Target, a bacterial DUF2313 domain-containing protein: MTLSGDDGKLYYKLWFPLLDFVNERCKVNKKLTSITDAERLNPTDVKAVSDALCDNIYLIDEYLAQHKEIIEEHRAIILGWKNYVKGKFLIERHLKKGSIFISFEEEDVYQVVGINNSIEEIFLFFSIPLLVEATLYPFRDVIITDGLIMPYNVVFGGGVKTTYKDIYIEAKKTASIIKTLN

Starting binder, a 66-residue miniprotein: MSEEEYQKLYEITKEAVKEAIEKGENIPEEFEKLAEEVKSSLSEPEMQKLFLELFIFAQYYKIISS

Computed backbone of the complex, before any changes:
């Protein structure tokens, strides 16, 4: 499951200029004039600026105050990113409707969709369950991740696999799978 | 594989991915083809690392280059 083609394009149209604003305000990478410089594209630099956004989430308000031309629908999307969830997750399974991310400490169960490619496609060469560091954002009525995901090289025994499977099953039974971030 | 050998392979495979994107090819299919070409040279953790890094690069390059 992914965003529609138009929504995937819209995500980056809104997200990249915000990151450029954060980079300028926080001086994360002084040599980087734009995150979208194709010749110097480096996912590590994108990750550093994205982390700075999360660490300085109030910058969303300042950004929107300086860009009054942004339409209300898009402002609501960008404001929603203040409700991000960042941390360690176990990717427990891939479903048609999205991939199941279970927060490692809190054990909250999230349904996450890809932007342009599914989470399953991104992790084509990985076995589940998979422990990752990730940032989750709301996008309208779904949860996405920015794709800046760092897997841990950890092998889980059958006990851990069974425990997290049971957490998913219970969340499904009780309709407590989190599908949006408010 | 040494860090230097890995970085050289990453740069070579990254150029192949750029070309595939510019030609409008299906990126997951190109990754499977590329994986078959390099799998005898890499351990499983090296394969995982390489293709995740390439996929992250491909996502941003596709958007920026379009």
């Amino acid at each position: 499951m992914t965003l529609s083609g138009d929504d995937g394009k819209l995500y980056y149209k809104l997200w990249f200029p915000l990151l450029d604003f954060v980079n300028e305000r926080c001086k994360v990478n002084k040599k980087l004039t734009s995150i979208t410089d194709a010749e110097r594209l480096n996912p590590t630099d994108v990750k550093a600026v994205s982390d700075a956004l999360c660490d300085n989430i109030y910058l969303i308000d300042e950004y929107l105050a300086q860009h009054k031309e942004i339409i209300e629908e898009h402002r609501a999307i960008i404001l929603g990113w203040k409700n991000y969830v960042k941390g360690k997750f176990l990717i427990e399974r891939h479903l048609k409707k999205g991939s199941i991310f279970i927060s490692f400490e809190e054990e909250d169960v999230y349904q996450v969709v890809g932007i342009n490619n599914s989470i399953e496609e991104i992790f084509l060469f990985f076995s589940i369950p998979l422990l990752v560091e990730a940032t989750l954002y709301p996008f309208r009525d779904v949860i996405i991740t920015d794709g800046l995901i760092m897997p841990y090289n950890v092998v889980f025994g059958g006990g851990v696999k069974t425990t997290y499977k049971d957490i998913y099953i219970e969340a499904k039974k009780t309709a407590s799978i989190i599908k949006t971030l408010n | 594989m040494s860090e230097e050998e890995y970085q050289k392979l990453y740069e070579i495979t990254k150029e192949a991915v750029k070309e595939a994107i510019e030609k409008g090819e299906n990126i997951p299919e190109e990754f499977e083809k590329l994986a078959e070409e390099v799998k005898s040279s890499l351990s499983e953790p090296e394969m995982q690392k390489l293709f995740l890094e390439l996929f992250i690069f491909a996502q941003y390059y596709k958007i920026i280059s379009s």

The site combined target helices and loops, met mostly by binder helix 3. The early part of that helix lay against the target's Phe125 and Phe126, the middle against Asn117, Glu121 and Ile122, and the end against a largely nonpolar patch including Tyr12, Trp15, Phe16 and Leu41.

All structures and binding effects described here were computed, not measured. Each candidate was built from and compared with the reference, the best design up to that point.

## Candidate 1: F57Y

F57Y, in helix 3, left predicted binding essentially unchanged. The binder's Phe57 had rested on the target's Leu41, whereas tyrosine kept no steady contact, suggesting that this contact mattered little. The starting design remained the reference.

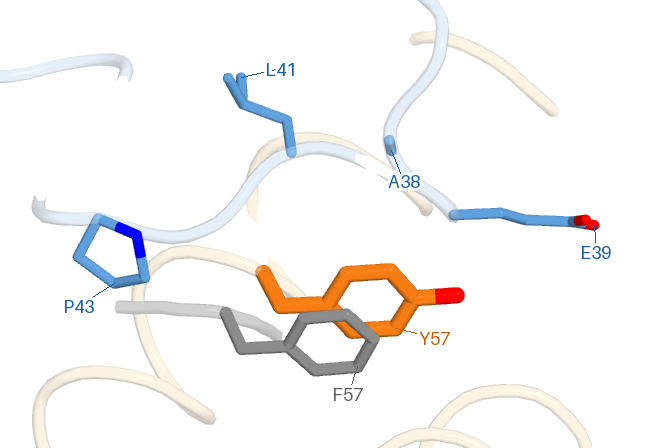
F57Y near target Ala38, Glu39, Leu41 and Pro43, with the old side chain gray, the new one orange and target residues blue. The close-ups each come from a single predicted structure, whose polar contacts are dashed; only those that persist from model to model count as bonds in the text.

## Candidate 2: I63V

I63V, late in helix 3, was predicted to be neutral and was not kept. Valine touched the target's Tyr12 as isoleucine had, so the extra carbon of isoleucine apparently added little.

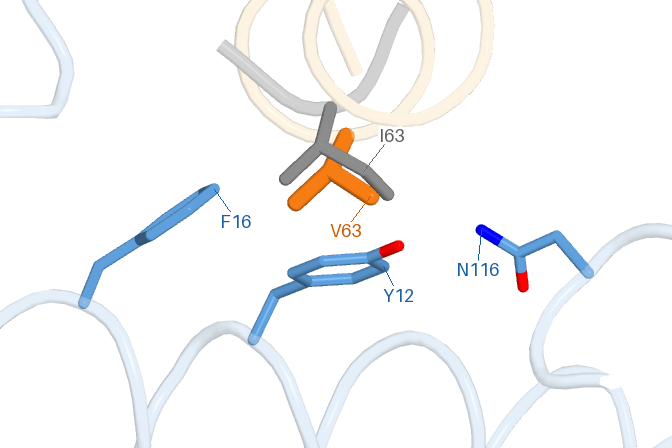
I63V beside target Tyr12, Phe16 and Asn116.

## Candidate 3: Y60K+I64R

Y60K+I64R, in helix 3, brought no clear predicted change and was set aside. The binder's Tyr60 had nestled among the target's Tyr12, Trp15, Phe16, Leu41, Val46 and Leu148 and hydrogen-bonded to the Asp146 backbone, while binder Ile64 met target Thr36, Ala38 and Leu41.

The binder now adopted a different pose. Its lysine touched target Phe16, Ala38 and Leu41, and both new side chains hydrogen-bonded to the target backbone between Ile35 and Ala38. These bonds may have offset the lost nonpolar burial.

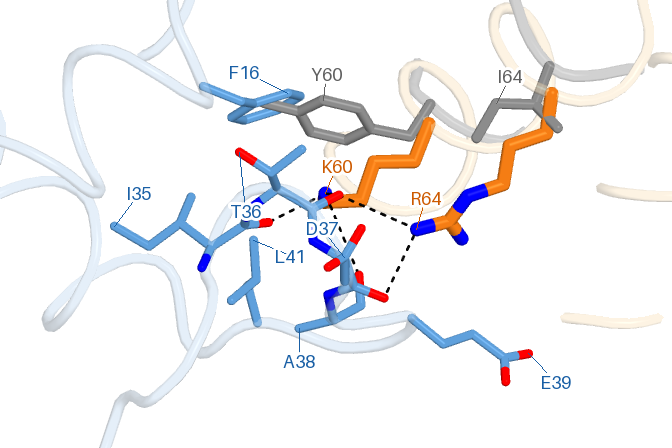
Y60K+I64R with target Phe16, Ile35 through Glu39 and Leu41, the old binder laid onto the new pose.

## Candidate 4: Q59Y

Q59Y, in helix 3, produced a large predicted loss and was dropped. The binder's Gln59 had hydrogen-bonded to the target's Asn117. The variant could not be placed reliably on the target, so poor accommodation of the rigid ring is only a possible explanation.

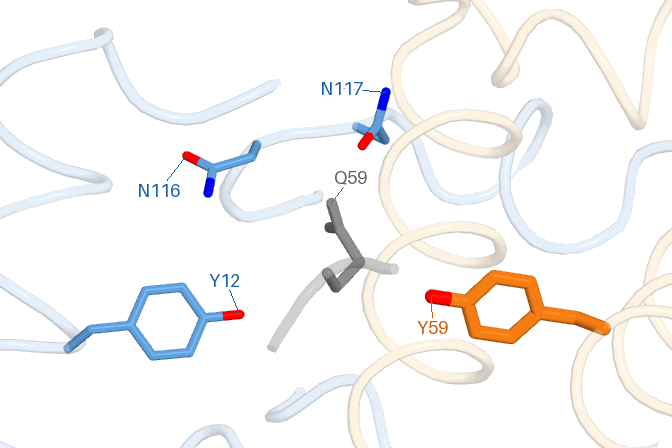
Q59Y laid onto the earlier design's pose, near target Tyr12, Asn116 and Asn117.

## Candidate 5: I63Y

I63Y was predicted to stabilize the complex and became the reference. Where isoleucine had reached only the target's Tyr12, tyrosine also met Lys13 and Phe16. Its broad ring probably covered aromatic surface and lysine carbons that isoleucine and valine could not reach.

Elsewhere, binder Pro28 gained contact with target Glu121, and binder Tyr60 gained target Pro43 but lost its hydrogen bond to Asp146.

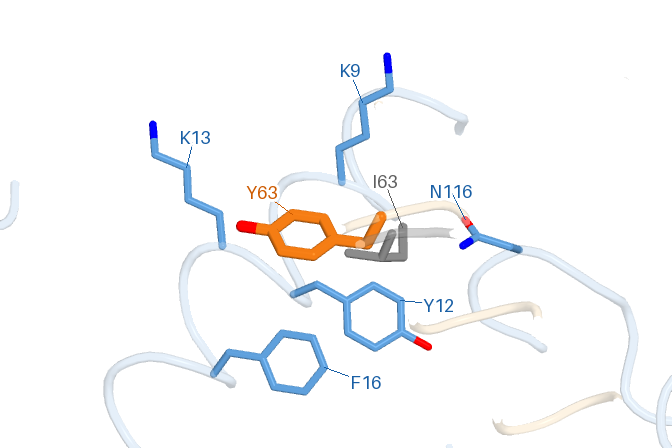
I63Y with target Lys9, Tyr12, Lys13, Phe16 and Asn116.

## Candidate 6: F31I

F31I, in helix 2, was expected to hurt binding and was discarded. The binder's Phe31 had only grazed the target's Phe125, and isoleucine made no lasting contact. Binder Pro28, Gln48 and Leu52 also lost contacts, although Glu32 and Gln59 gained some. The ring may have helped position the binder's helices.

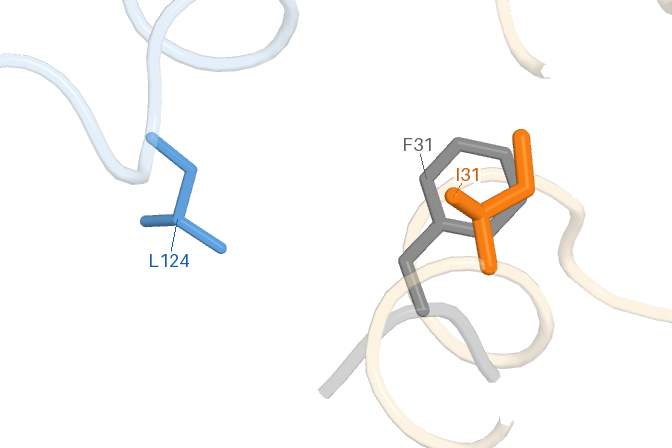
F31I near target Leu124.

## Candidate 7: P28L+Q59W

P28L+Q59W gave a predicted loss, leaving the reference in place. In helix 2, leucine touched the target's Glu121 just as proline had. In helix 3, Gln59 had most recently hydrogen-bonded to target Tyr12; tryptophan instead lay against Ile122, Asp146 and Gly147. Binder Leu52 and Tyr60 each lost some contact. The bulky ring may have disturbed the fit, though the two substitutions could not be judged separately.

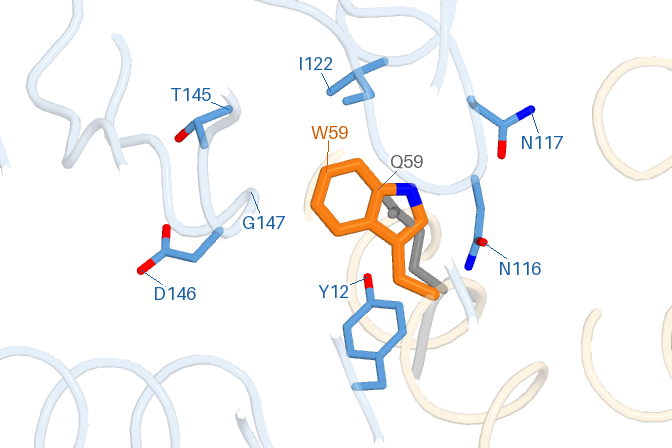
Q59W among target Tyr12, Asn116, Asn117, Ile122, Asp146 and Gly147.

## Candidate 8: M47L+I56T

M47L+I56T, both in helix 3, yielded a predicted gain and was carried forward. The binder's Met47 had only brushed the target's Phe125, and leucine had no steady partner. Binder Ile56 had touched target Pro43 and Gly147; threonine kept the Pro43 contact and hydrogen-bonded to the Gly147 backbone. Binder Phe57 also reached Pro43.

Threonine's methyl and hydroxyl plausibly suited a spot offering both nonpolar surface and exposed backbone, but neither substitution was tested alone.

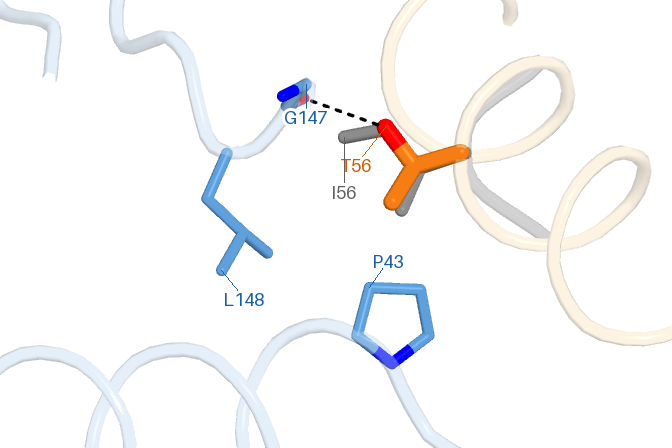
I56T beside target Pro43, Gly147 and Leu148.

## Candidate 9: Q59M

Q59M was expected neither to help nor to hurt and was not adopted. In this reference, the binder's Gln59 hydrogen-bonded to the backbone of target Asn116. Methionine lay against Asn116 and Ile122 and bonded to Asn116 through its own backbone. A flexible, unbranched side chain seemed acceptable even without an amide.

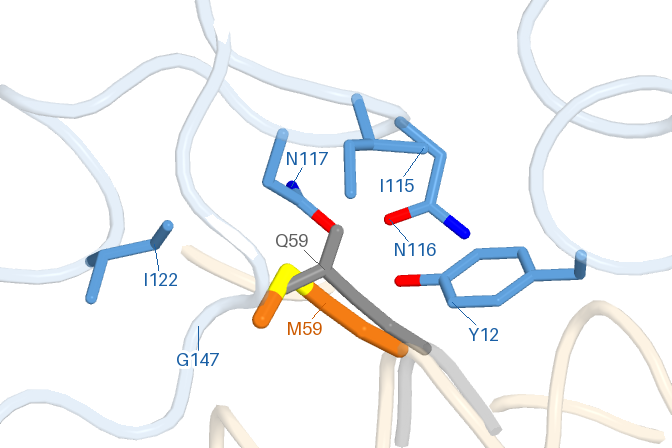
Q59M with target Tyr12, Asn116, Asn117 and Ile122.

## Candidate 10: F55L

F55L, midway along helix 3, was predicted to destabilize the complex and was rejected. The binder's Phe55 had spanned the target's Glu121 and Ile122, while leucine retained only Ile122. The smaller side chain probably left the carbons of the glutamate uncovered.

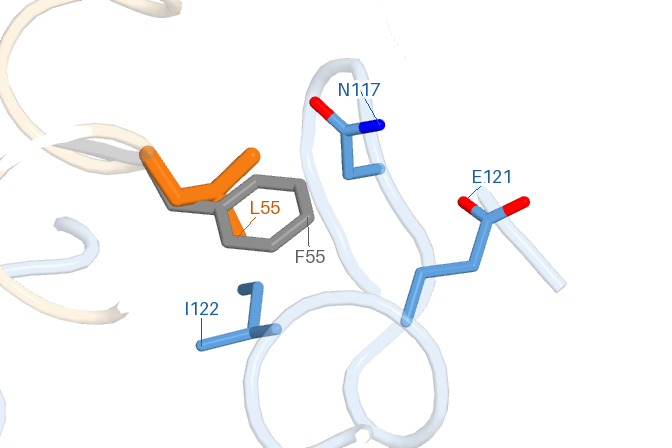
F55L against target Asn117, Glu121 and Ile122.

## Candidate 11: P45K

With P45K, near the start of helix 3, predicted binding stayed about level and the reference stood. Proline and lysine alike only skimmed the target's Asn153, consistent with a position at the fringe of the interface.

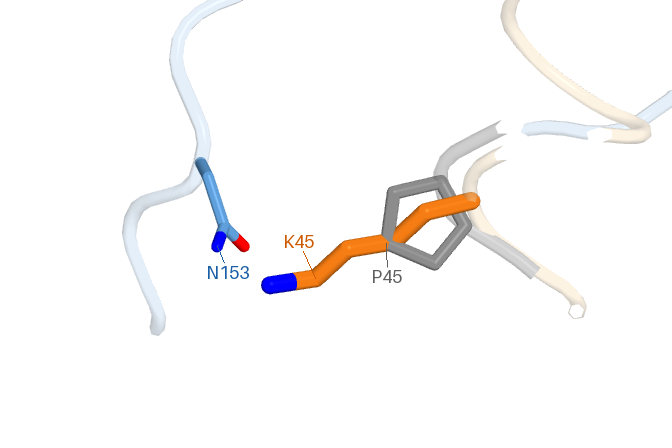
P45K near target Asn153.

## Candidate 12: Q59H

Q59H led to a predicted loss and was not retained. In place of glutamine's bond to the target's Asn116 backbone, histidine bonded to the Asn117 backbone and touched Tyr12, Asn116, Asn117 and Ile122. These added contacts did not explain the loss. Together with the tyrosine and tryptophan candidates, the result suggested that rigid rings fit this position poorly.

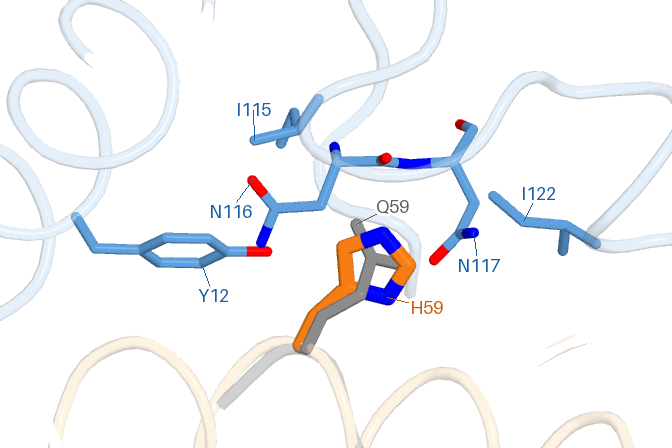
Q59H among target Tyr12, Ile115, Asn116, Asn117 and Ile122.

## Candidate 13: F55Y

F55Y was expected to hurt, so phenylalanine stayed. Tyrosine preserved the contacts with target Glu121 and Ile122 and added Asn117, while binder Phe57 and Tyr63 lost target Pro43 and Lys9, respectively. The contacts gave no clear cause, but the hydroxyl, which formed no hydrogen bond to the target, may have been costly to accommodate.

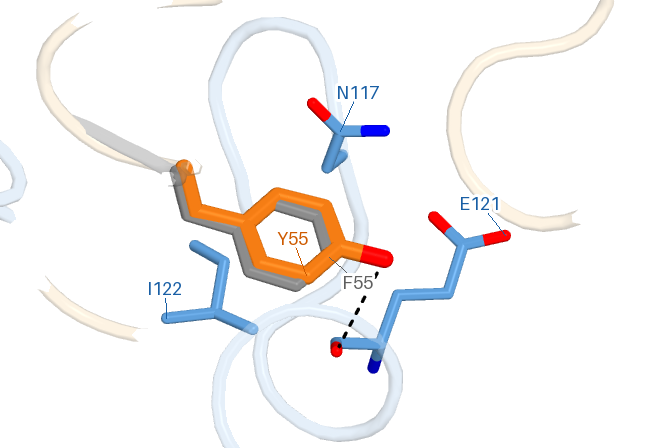
F55Y against target Asn117, Glu121 and Ile122.

## Candidate 14: Q48N+F51K

Q48N+F51K, early in helix 3, was predicted to destabilize the complex and went no further. The binder's Gln48 had touched the target's Phe125 and Phe126 and hydrogen-bonded to the Phe125 backbone; the shorter asparagine kept only Phe126. Binder Phe51 had pressed against Phe125, which lysine scarcely reached, and binder Ala35 lost it too. Uncovering this aromatic residue was a likely cause, though each substitution's share was unknown.

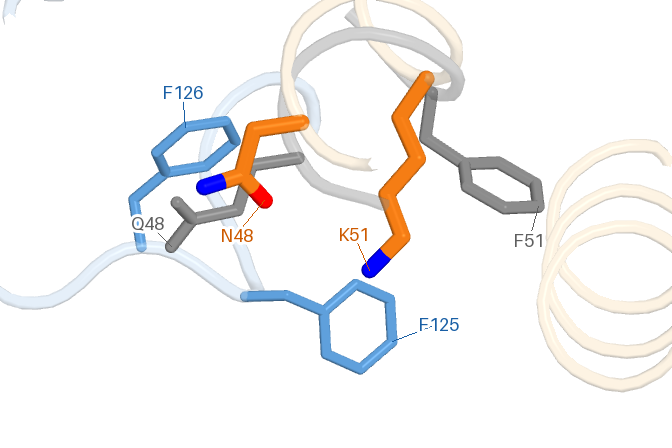
Q48N+F51K beside target Phe125 and Phe126.

## Candidate 15: T13L

T13L, in helix 1, was expected to help and entered the reference. Neither threonine nor leucine steadily touched the target, so the interface contacts did not account for the result. Leucine favors helices more than threonine does and may have steadied the binder's own fold.

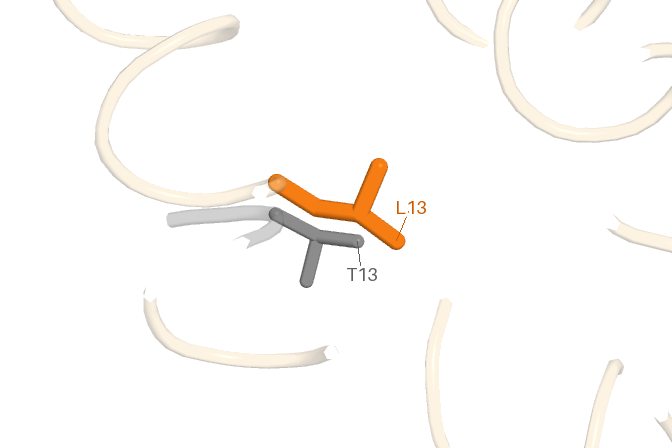
T13L, with no target residue close enough to be drawn.

## Candidate 16: Y60F

Y60F brought a predicted gain and became the reference. Phenylalanine kept tyrosine's contacts with target Tyr12, Trp15, Phe16, Leu41, Pro43 and Val46 and added Leu148. Nearby, binder Phe57, Gln59 and Tyr61 picked up target Pro43, Ile122 and Leu41, respectively.

The tyrosine had already lost its hydrogen bond to target Asp146. Removing the hydroxyl probably spared the cost of burying an unpaired polar group in a nonpolar pocket.

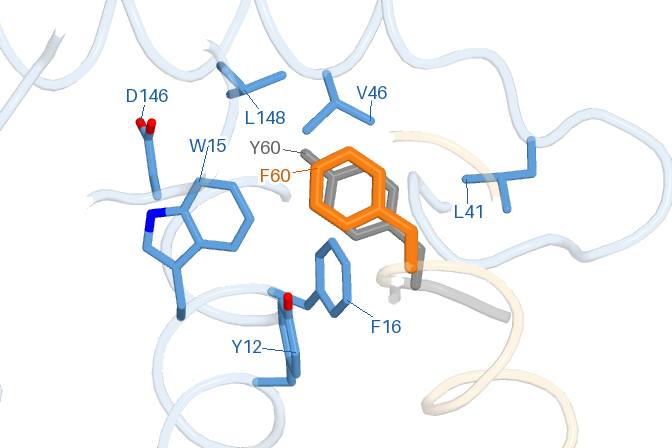
Y60F among target Tyr12, Trp15, Phe16, Leu41, Val46, Asp146 and Leu148.

## Candidate 17: F31I

F31I, now on the newer reference, again gave a predicted loss and was dropped. The faint contact with target Phe125 vanished as before. Binder Leu47 and Phe51 gained contacts while Gln59 and Tyr63 lost some, again hinting that the ring supported the binder's arrangement.

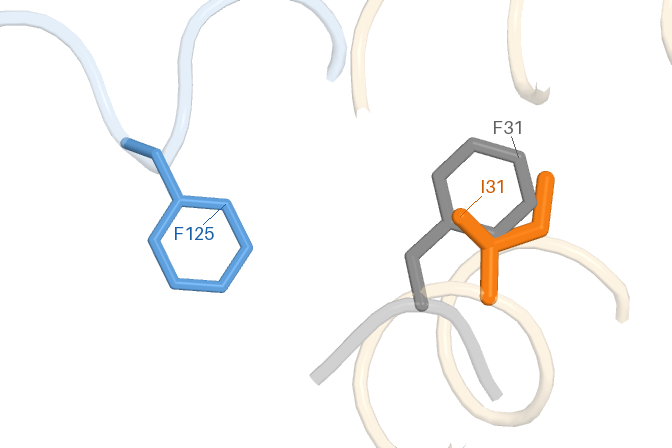
F31I near target Phe125.

## Candidate 18: P28V+F51G

P28V+F51G was predicted to destabilize the complex and was not kept. Valine maintained proline's contact with the target's Glu121, but glycine all but lost the hold that binder Phe51 had on target Phe125. Glycine also tends to weaken helices, making it the likelier cause, although the pair was not separated.

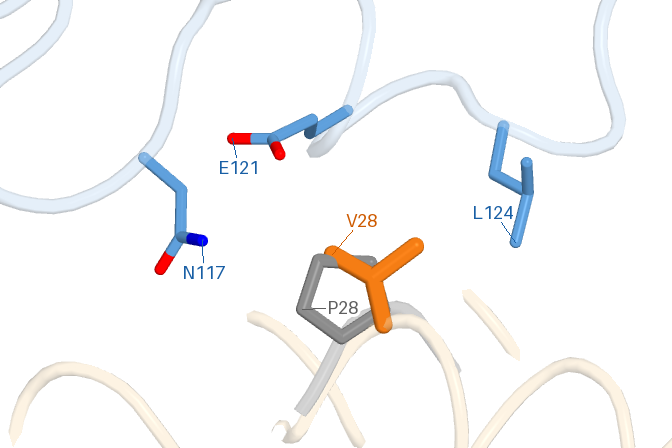
P28V near target Asn117, Glu121 and Leu124.

## What the predictions favor

The best design came from candidate 16 and carried T13L+M47L+I56T+Y60F+I63Y. It showed a large predicted gain over the start, with a confidently modelled interface.

Final sequence: MSEEEYQKLYEILKEAVKEAIEKGENIPEEFEKLAEEVKSSLSEPELQKLFLELFTFAQFYKYISS

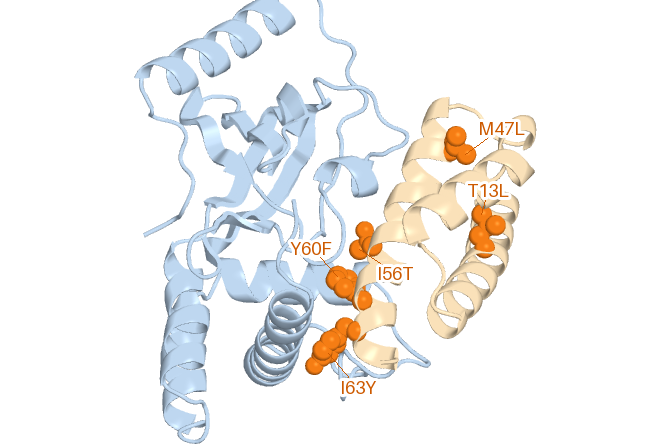
The whole final complex, with the target pale blue, the binder pale orange and side chains differing from the start as orange spheres.

Binder helix 3 carried most of the interface. The predictions favor phenylalanine at binder position 60, in the pocket around target Trp15, Phe16 and Leu41, and tyrosine at 63, across target Lys9, Tyr12, Lys13 and Phe16. They favor phenylalanine at 55 over both leucine and tyrosine, and a flexible glutamine or methionine at 59.

Evidence from paired substitutions also supports threonine at 56, bonding to the target's Gly147 backbone, and Gln48 with Phe51 around target Phe125. Binder Leu52 and Ile64 supplied further nonpolar contact but were never varied alone. Behind the interface, the predictions prefer the binder's Leu13 and Phe31, possibly for structural support.

The changes to avoid, by these predictions, are rings at binder position 59, a hydroxyl on the ring at 55 or 60, isoleucine at 31, and substitutions that uncover the target's Phe125.